# Substitutions in a nanobody against uroporphyrinogen-III synthase

The starting design is a nanobody modelled with its three CDR loops and part of its framework against uroporphyrinogen-III synthase from Bradyrhizobium, possibly one domain of the enzyme. All structures and binding effects here are computed, not measured.

Target: MVALVLARPEINSLSDLNNKNIAITEKQSASSGRVSAALMAAGAAEVQFSEVKTSAIDRLMSGEVAAAVLLASREAADLFPELAGFRTFRVPLTQKARL

Starting nanobody: QVQLQESGGGLVQAGGSLRLTCALSERLSGNYILGWFRQPPGKEREFVASLGLLFGPTHYTDSVKGRFTISRDNAENTLYLQMNSLKTEDTAVYYCAALNFDGPIDNPEDFYWGQGTQVTVSS

Here is the predicted structure of the unmutated complex.
């Protein structure tokens, strides 16, 4: 499982998302804690999630958020192109290990 | 429901060329990304190339850059993979895929696969 973080062009690294508003769909919002933990590890200690009913990408393109998060399988993430005018970060999500 | 059907596979000598075709059951627009994957014998399926309908940029795995070209013909509802300078390492079952990124990406109903076409590159 991978979190695709699509960000505005001024976001040069994941740490630049600190104190920014990030869109996630309601269907994926149960995973927002794992996304937040992964962003914190990458240097974005505080992020604010906006849960949207429809497309998180549309909220990014409208300028309402600094980034959009899409949870994807590895193969779906591989298909996703670089979007002209946006930054794309691929953040692996660590599953809790059962040992 | 989008259905995909690959064709154009076959046996070809190393250094040769082959053009794969993916027929789509309906005209796609806007929020789709189209792509090719391949599964070499005894290995996991791997990404080859992608093309976004709205965004336009093509994307290739490193091992095929400069040799393979993804394209489409919107009038024919067809996706292509032009494969030049083929190597024995390119031997695989090739799959076309379509992803609707307007919904959750991890939803199986938004990620559609063809059944595959065999490509065999002999030395």
């Amino acid at each position: 499982m991978v979190a695709l973080v699509l960000a505005r062009p001024e976001i040069n690294s994941l740490s630049d998302l600190n104190n920014k508003n990030i869109a996630i769909t309601e269907k994926q919002s149960a995973s927002s804690g794992r996304v937040s933990a992964a962003l914190m590890a990458a240097g974005a200690a505080e992020v604010q999630f906006s849960e949207v009913k429809t497309s998180a990408i549309d909220r990014l393109m409208s300028g309402e958020v600094a980034a959009a998060v899409l949870l994807a399988s590895r193969e779906a993430a591989d298909l996703f192109p670089e979007l002209a005018g946006f930054r794309t970060f691929r953040v692996p999500l660590t599953q809790k290990a059962r040992l | 429901q989008v259905q995909l059907q690959e064709s154009g596979g076959g046996l070809v000598q190393a250094g040769g060329s082959l053009r794969l075709t993916c027929a789509l059951s309906e005209r796609l627009s806007g929020n789709y990304i189209l792509g090719w994957f391949r599964q070499p014998p005894g290995k996991e399926r791997e990404f080859v190339a992608s093309l976004g309908l709205l965004f336009g940029p093509t994307h290739y795995t490193d091992s095929v850059k400069g040799r393979f070209t993804i394209s489409r013909d919107n009038a024919e509802n067809t996706l292509y993979l032009q494969m030049n300078s083929l190597k024995t390492e390119d031997t695989a079952v090739y799959y076309c895929a379509a992803l609707n990124f307007d919904g959750p990406i991890d939803n199986p109903e938004d990620f559609y696969w063809g059944q595959g076409t065999q490509v065999t590159v002999s030395s």

Numbering is sequential along each chain and follows no antibody scheme. The interface centres on target Leu79, which is surrounded by binder Ile33, Phe37, Phe47, Leu99 and Phe111, while binder Ser50 hydrogen-bonds to its backbone. Framework Arg45 forms a salt bridge with target Glu75. In CDR2, Phe55 rests on target Met61 and Leu83, and in CDR3, Phe101 meets target Ile57 and Phe80. This design is the first baseline.

## Round 1: F111Y

F111Y appears detrimental to predicted binding. Binder Phe111 lies against Glu75, Ala76 and Leu79 on a target helix, whereas the tyrosine variant cannot be placed reliably. The added hydroxyl may be costly to bury there. The baseline stands.

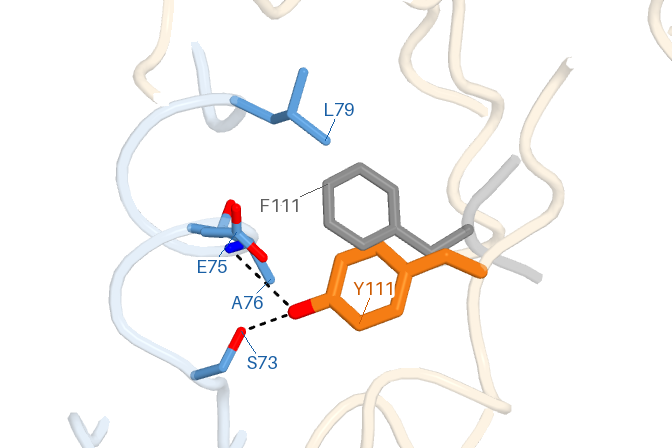
F111Y beside target Glu75, Ala76 and Leu79, with the old side chain gray, the new one orange and target residues blue. Throughout, dashed lines are the polar contacts of just the one model drawn; the description keeps to bonds found in a majority of the models.

## Round 2: L99Y/F101N

Predicted affinity for the L99Y/F101N variant goes down, and the pair is dropped. Binder Leu99 covers target Ala76 and Leu79, and binder Phe101 covers target Ile57 and Phe80. The variant has no dependable pose. More polar groups probably suit this greasy patch poorly, though either substitution could be responsible.

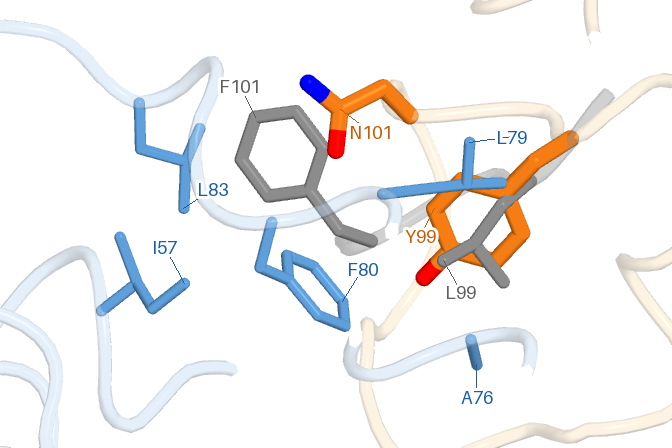
L99Y/F101N near target Ile57, Ala76, Leu79 and Phe80.

## Round 3: F111I

With F111I, the binder's modelled hold on the target tightens. Isoleucine keeps the contacts with target Glu75 and Ala76 but gives up Leu79. The pose shifts: binder Pro108 reaches target Met1, while binder Pro104 and Ile105 lose contacts. A smaller nonpolar side chain may sit more comfortably against the helix. F111I enters the baseline.

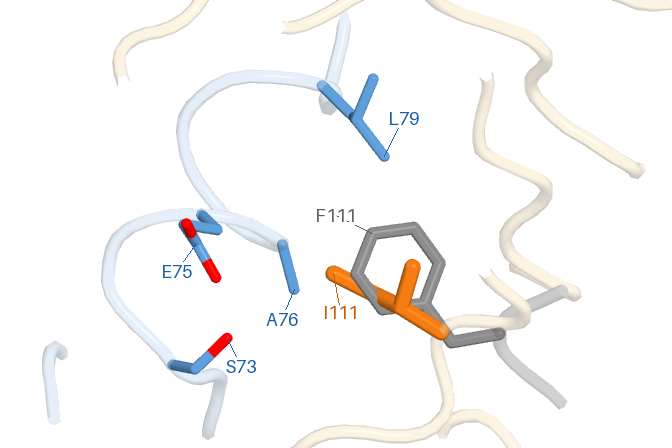
F111I beside target Ser73, Glu75, Ala76 and Leu79.

## Round 4: E109I

E109I appears to harm computed binding and is not kept. Binder Glu109 has no steady target contact, and the variant's placement is uncertain, so contacts do not explain the loss.

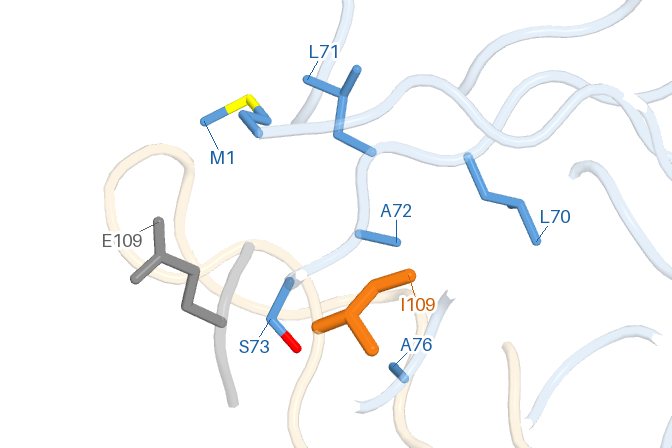
E109I with target Met1, Leu71, Ala72 and Ser73.

## Round 5: I33M/I111S

Predicted affinity for I33M/I111S falls sharply. In the baseline, binder Ile33 touches target Phe80 and Pro81, and binder Ile111 touches target Glu75 and Ala76. No convincing arrangement emerges for the variant. Serine removes nonpolar surface and methionine adds length and flexibility, and either could matter. Both isoleucines stay.

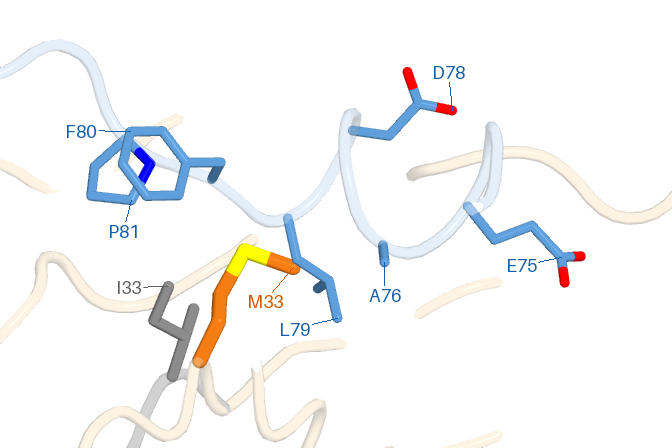
I33M, laid onto the baseline pose, near target Leu79, Phe80 and Pro81.

## Round 6: G52F/F101V

With G52F/F101V, the predicted hold tightens. Binder Gly52 has no lasting contact, but phenylalanine there reaches target Pro81 and Leu83. Binder Val101 meets target Ile57 and Phe80, where the baseline's Phe101 meets only Phe80. The pose shifts, and binder Asp102 gains a hydrogen bond to target Ser55. Moving bulk from CDR3 to CDR2 plausibly improves the fit, and both substitutions are carried forward.

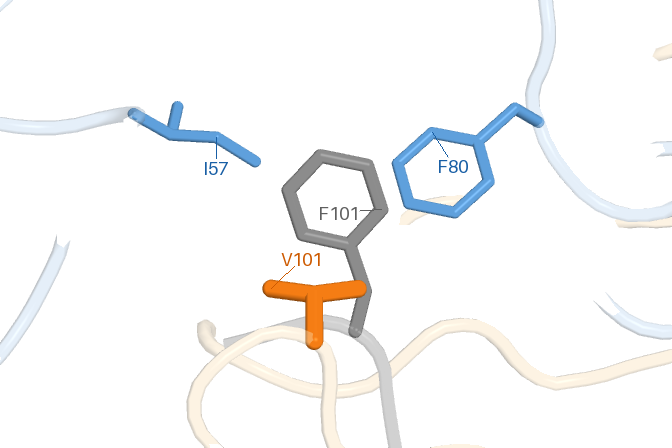
F101V beside target Ile57 and Phe80.

## Round 7: I33L/S50M

I33L/S50M appears strongly detrimental to predicted binding and is discarded. Binder Leu33 keeps target Phe80 but loses Leu79. Binder Met50 touches target Pro81 and cannot supply serine's hydrogen bond to the Leu79 backbone. The nanobody shifts, and its Arg45 salt bridge breaks. A long side chain replacing a small hydrogen-bond donor is a plausible cause, though it is not tested alone.

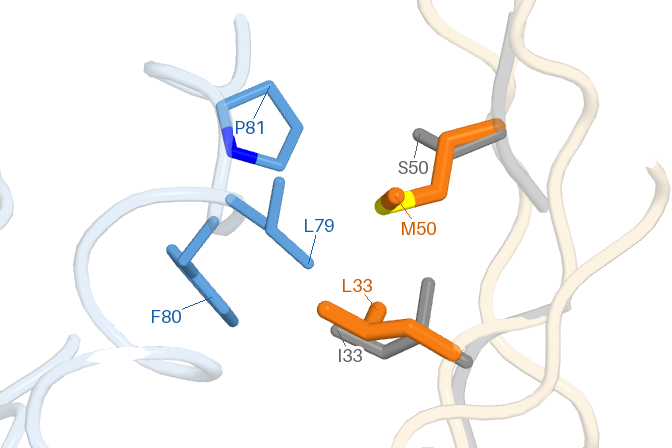
I33L/S50M near target Leu79, Phe80 and Pro81, with the old binder laid onto the new pose.

## Round 8: F52G/I111F

Computed affinity for F52G/I111F drops steeply, so the baseline is unchanged. These reversions remove the ring lying on target Pro81 and Leu83 and restore bulk beside target Glu75 and Ala76, leaving no reliable pose. The variant is the starting design plus F101V, so valine alone does not reproduce the gains.

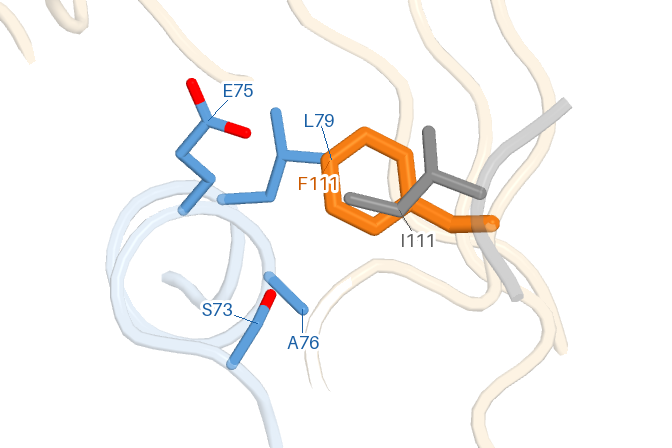
I111F beside target Glu75, Ala76 and Leu79.

## Round 9: V101F/I111F

With V101F/I111F, the modelled hold loosens greatly. Both rings extend their reach, binder Phe101 to target Leu70 and binder Phe111 to target Leu79, but binder Asp102 loses its hydrogen bond to target Ser55. Touching more residues need not mean fitting better, and the rings may keep CDR3 from settling. Neither is retained.

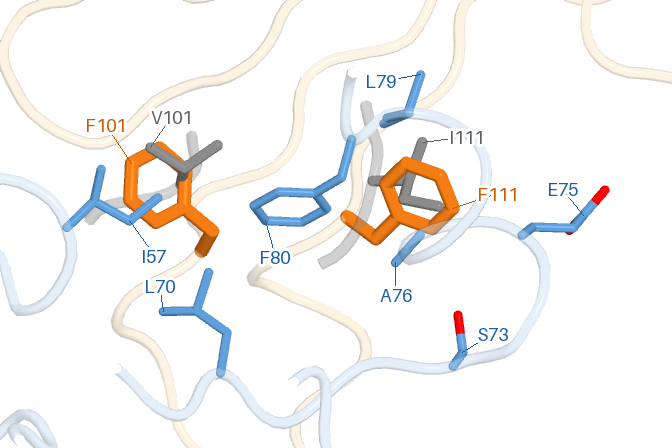
V101F/I111F among target Ile57, Leu70, Glu75, Leu79 and Phe80.

## Round 10: L99V/I105L

L99V/I105L appears beneficial to predicted binding. The shorter binder Val99 keeps target Leu79 and releases Ala76. Binder Leu105 preserves isoleucine's contacts with target Leu70 and Ala72 and its backbone hydrogen bond with Ser73, and also reaches target Phe80. Reshaping these side chains while keeping them nonpolar may refine the packing. The pair joins the baseline, with no way to divide the credit.

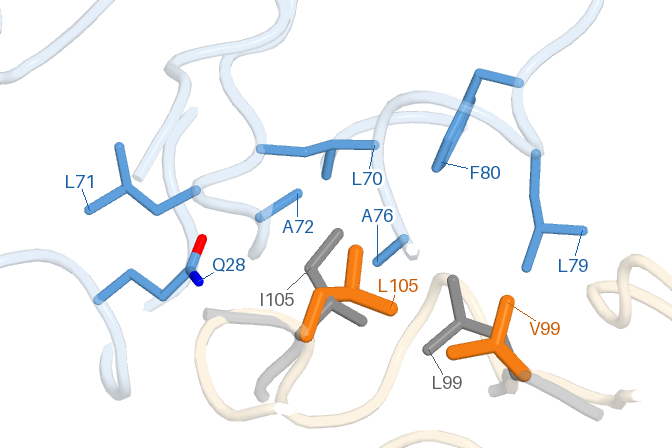
L99V/I105L near target Leu70, Ala72, Leu79 and Phe80.

## Round 11: D102K/L105D

Predicted affinity for D102K/L105D goes far down. Binder Lys102 rests on target Thr54 without aspartate's hydrogen bond to target Ser55. Binder Asp105 leaves leucine's hydrophobic site and only grazes target Lys27. The pose moves, and some framework contacts are lost. Burying a carboxylate is probably costly, and the charge reversal may add to the damage. The baseline stands.

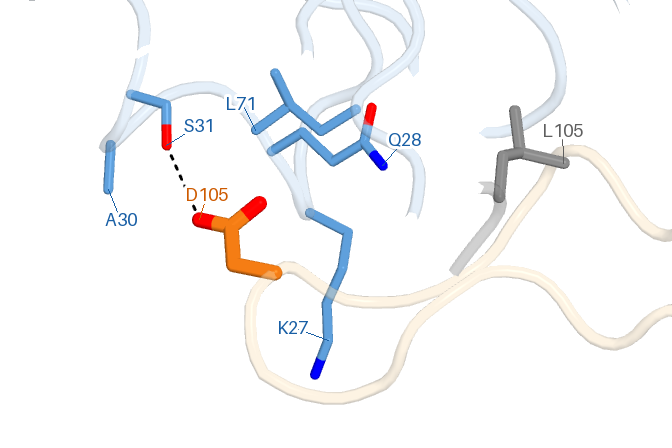
L105D near target Lys27, Gln28 and Leu71, with the old binder laid onto the new pose.

## Round 12: I33L

With I33L, the computed hold loosens. Leucine still touches target Leu79 and Phe80, and binder Asn31 gains a hydrogen bond to target Ser55. However, binder Arg45 loses its salt bridge and binder Val99 parts from target Leu79. Isoleucine's branching near the backbone may help keep the surrounding interface aligned, and it stays.

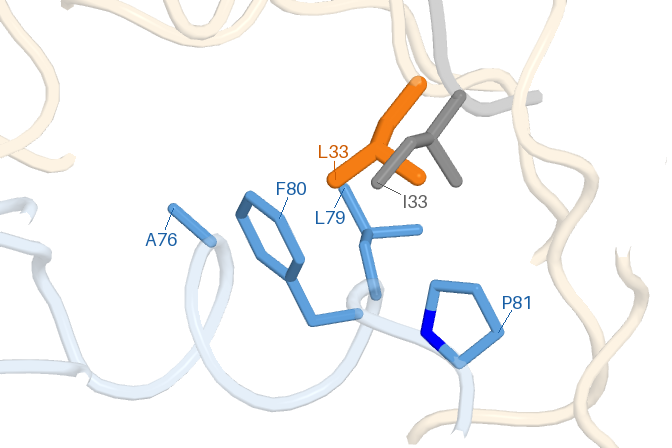
I33L beside target Ala76, Leu79, Phe80 and Pro81.

## Round 13: S50I/T58V

S50I/T58V appears highly detrimental to modelled binding and is set aside. The variant has no trustworthy pose. Both substitutions remove a hydroxyl, but binder Thr58 only brushes target Pro81, whereas binder Ser50 bonds to the backbone of target Leu79. As in round 7, losing serine is the likelier cause, though unproven.

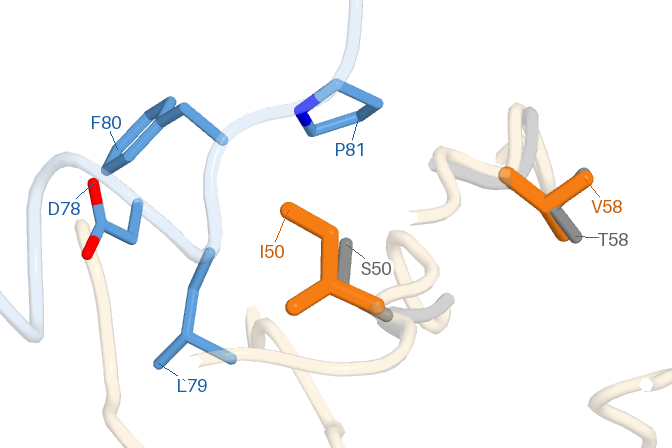
S50I/T58V, laid onto the baseline pose, near target Asp78, Leu79 and Pro81.

## Round 14: F52L

Expected affinity for F52L goes down. Binder Phe52 lies against target Pro81 and Leu83, which leucine scarcely reaches, and binder Val99 also loses target Leu79. Hydrophobicity alone seems insufficient here, and the ring's reach and broad face probably matter. Phe52 remains.

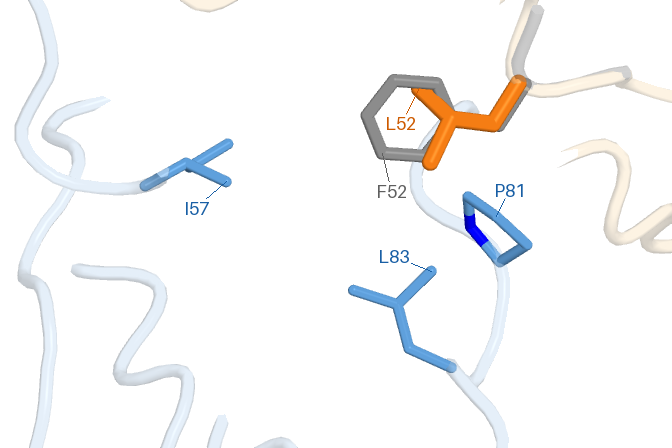
F52L near target Ile57, Pro81 and Leu83.

## Round 15: I111E

With I111E, the predicted hold loosens markedly. Glutamate hydrogen-bonds to target Ser73 and keeps Ala76 but leaves Glu75. In the shifted pose, binder Phe52 and Pro57 both lose target Pro81. Repulsion from target Glu75 and the cost of burying a charge may outweigh the new bond. The baseline keeps Ile111.

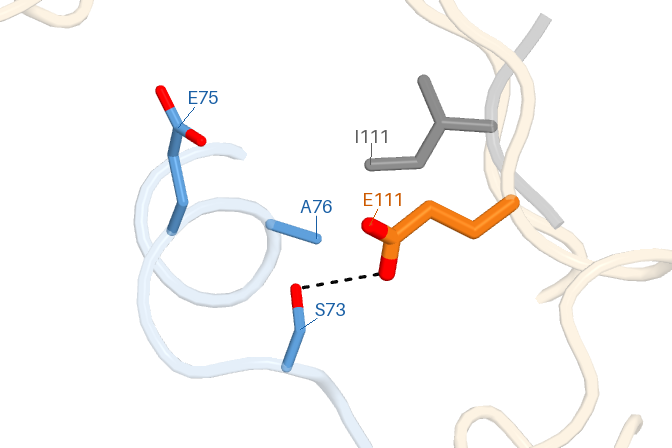
I111E beside target Ser73, Glu75 and Ala76.

## Round 16: I33M/N107Y

I33M/N107Y appears very damaging to predicted binding and is dropped. Binder Ile33 sits on target Leu79 and Phe80, while binder Asn107 hardly meets target Ser73. The variant cannot be positioned with confidence. I33M also features in the large loss of round 5, which casts suspicion on it without isolating it.

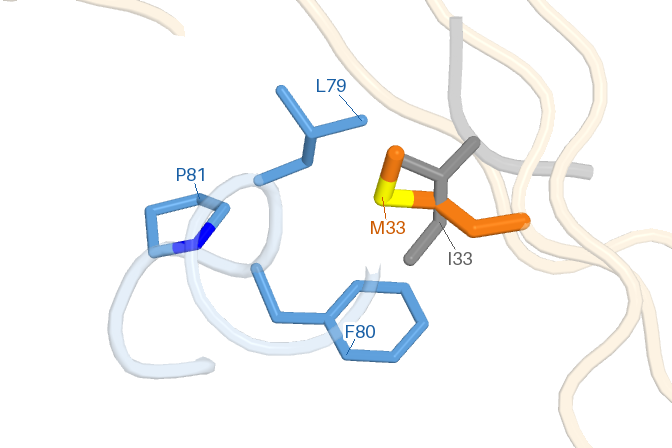
I33M near target Leu79, Phe80 and Pro81.

## Round 17: P57A/P108E

Predicted affinity for P57A/P108E rises sharply, and both substitutions are kept. Binder Ala57 retains proline's contact with target Pro81. Binder Pro108 only skims target Ser73, whereas Glu108 lies against target Ser73 and Met1 and hydrogen-bonds to the Met1 backbone.

Elsewhere, binder Phe52 and Phe55 both gain target Ile57, and Phe52 adds target Phe80. Binder Val101 releases target Ile57, and binder Leu105 loses target Leu70 and its backbone bond with Ser73. Removing the prolines may let both loops adjust, but the two contributions cannot be separated.

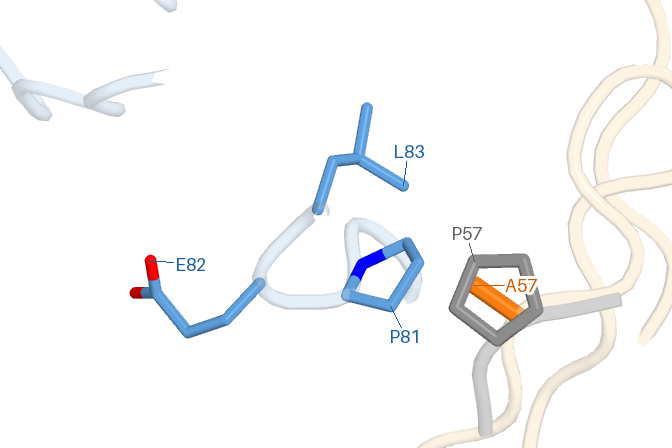
P57A beside target Pro81, Glu82 and Leu83.

## The resulting design: G52F/P57A/L99V/F101V/I105L/P108E/F111I

The round 17 design is the best overall. It is predicted to bind far better than the start, and its interface is modelled with confidence.

Final nanobody: QVQLQESGGGLVQAGGSLRLTCALSERLSGNYILGWFRQPPGKEREFVASLFLLFGATHYTDSVKGRFTISRDNAENTLYLQMNSLKTEDTAVYYCAAVNVDGPLDNEEDIYWGQGTQVTVSS

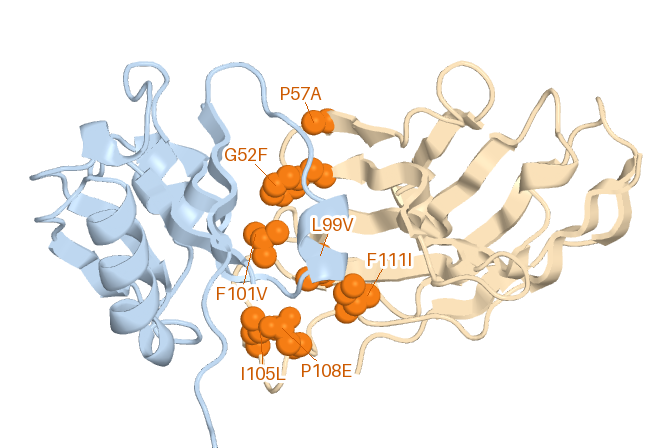
The whole final complex, with the target pale blue, the binder pale orange and side chains that differ from the start as orange spheres.

## What this target wants from a binder

The predictions favor closely fitted nonpolar coverage of target Leu79, Phe80 and their neighbours. On the binder, that means isoleucine at 33, aromatic rings at 52 and 55 facing target Ile57 and Leu83, and compact aliphatic side chains in CDR3: Val99, Val101, Leu105 and Ile111. Framework Phe37, Phe47 and Trp113 line the target helix, although they, like Phe55, are never varied.

Polar contacts surround this core in the favored design. Binder Ser50 bonds to the backbone of target Leu79, and binder Arg45 pairs with target Glu75. Binder Asp102, Glu108 and Asp110 hydrogen-bond to the target backbone at Ala56, Met1 and Ser73, respectively.

The predictions disfavor leucine at binder positions 33 and 52, aromatic or acidic side chains at 111, and isoleucine at 109. Paired substitutions also argue, less directly, against methionine at 33, larger nonpolar residues at 50, lysine at 102, and polar replacements at 99, 101 and 105. Across these models, matching shape and chemistry seems to matter more than simply adding contacts.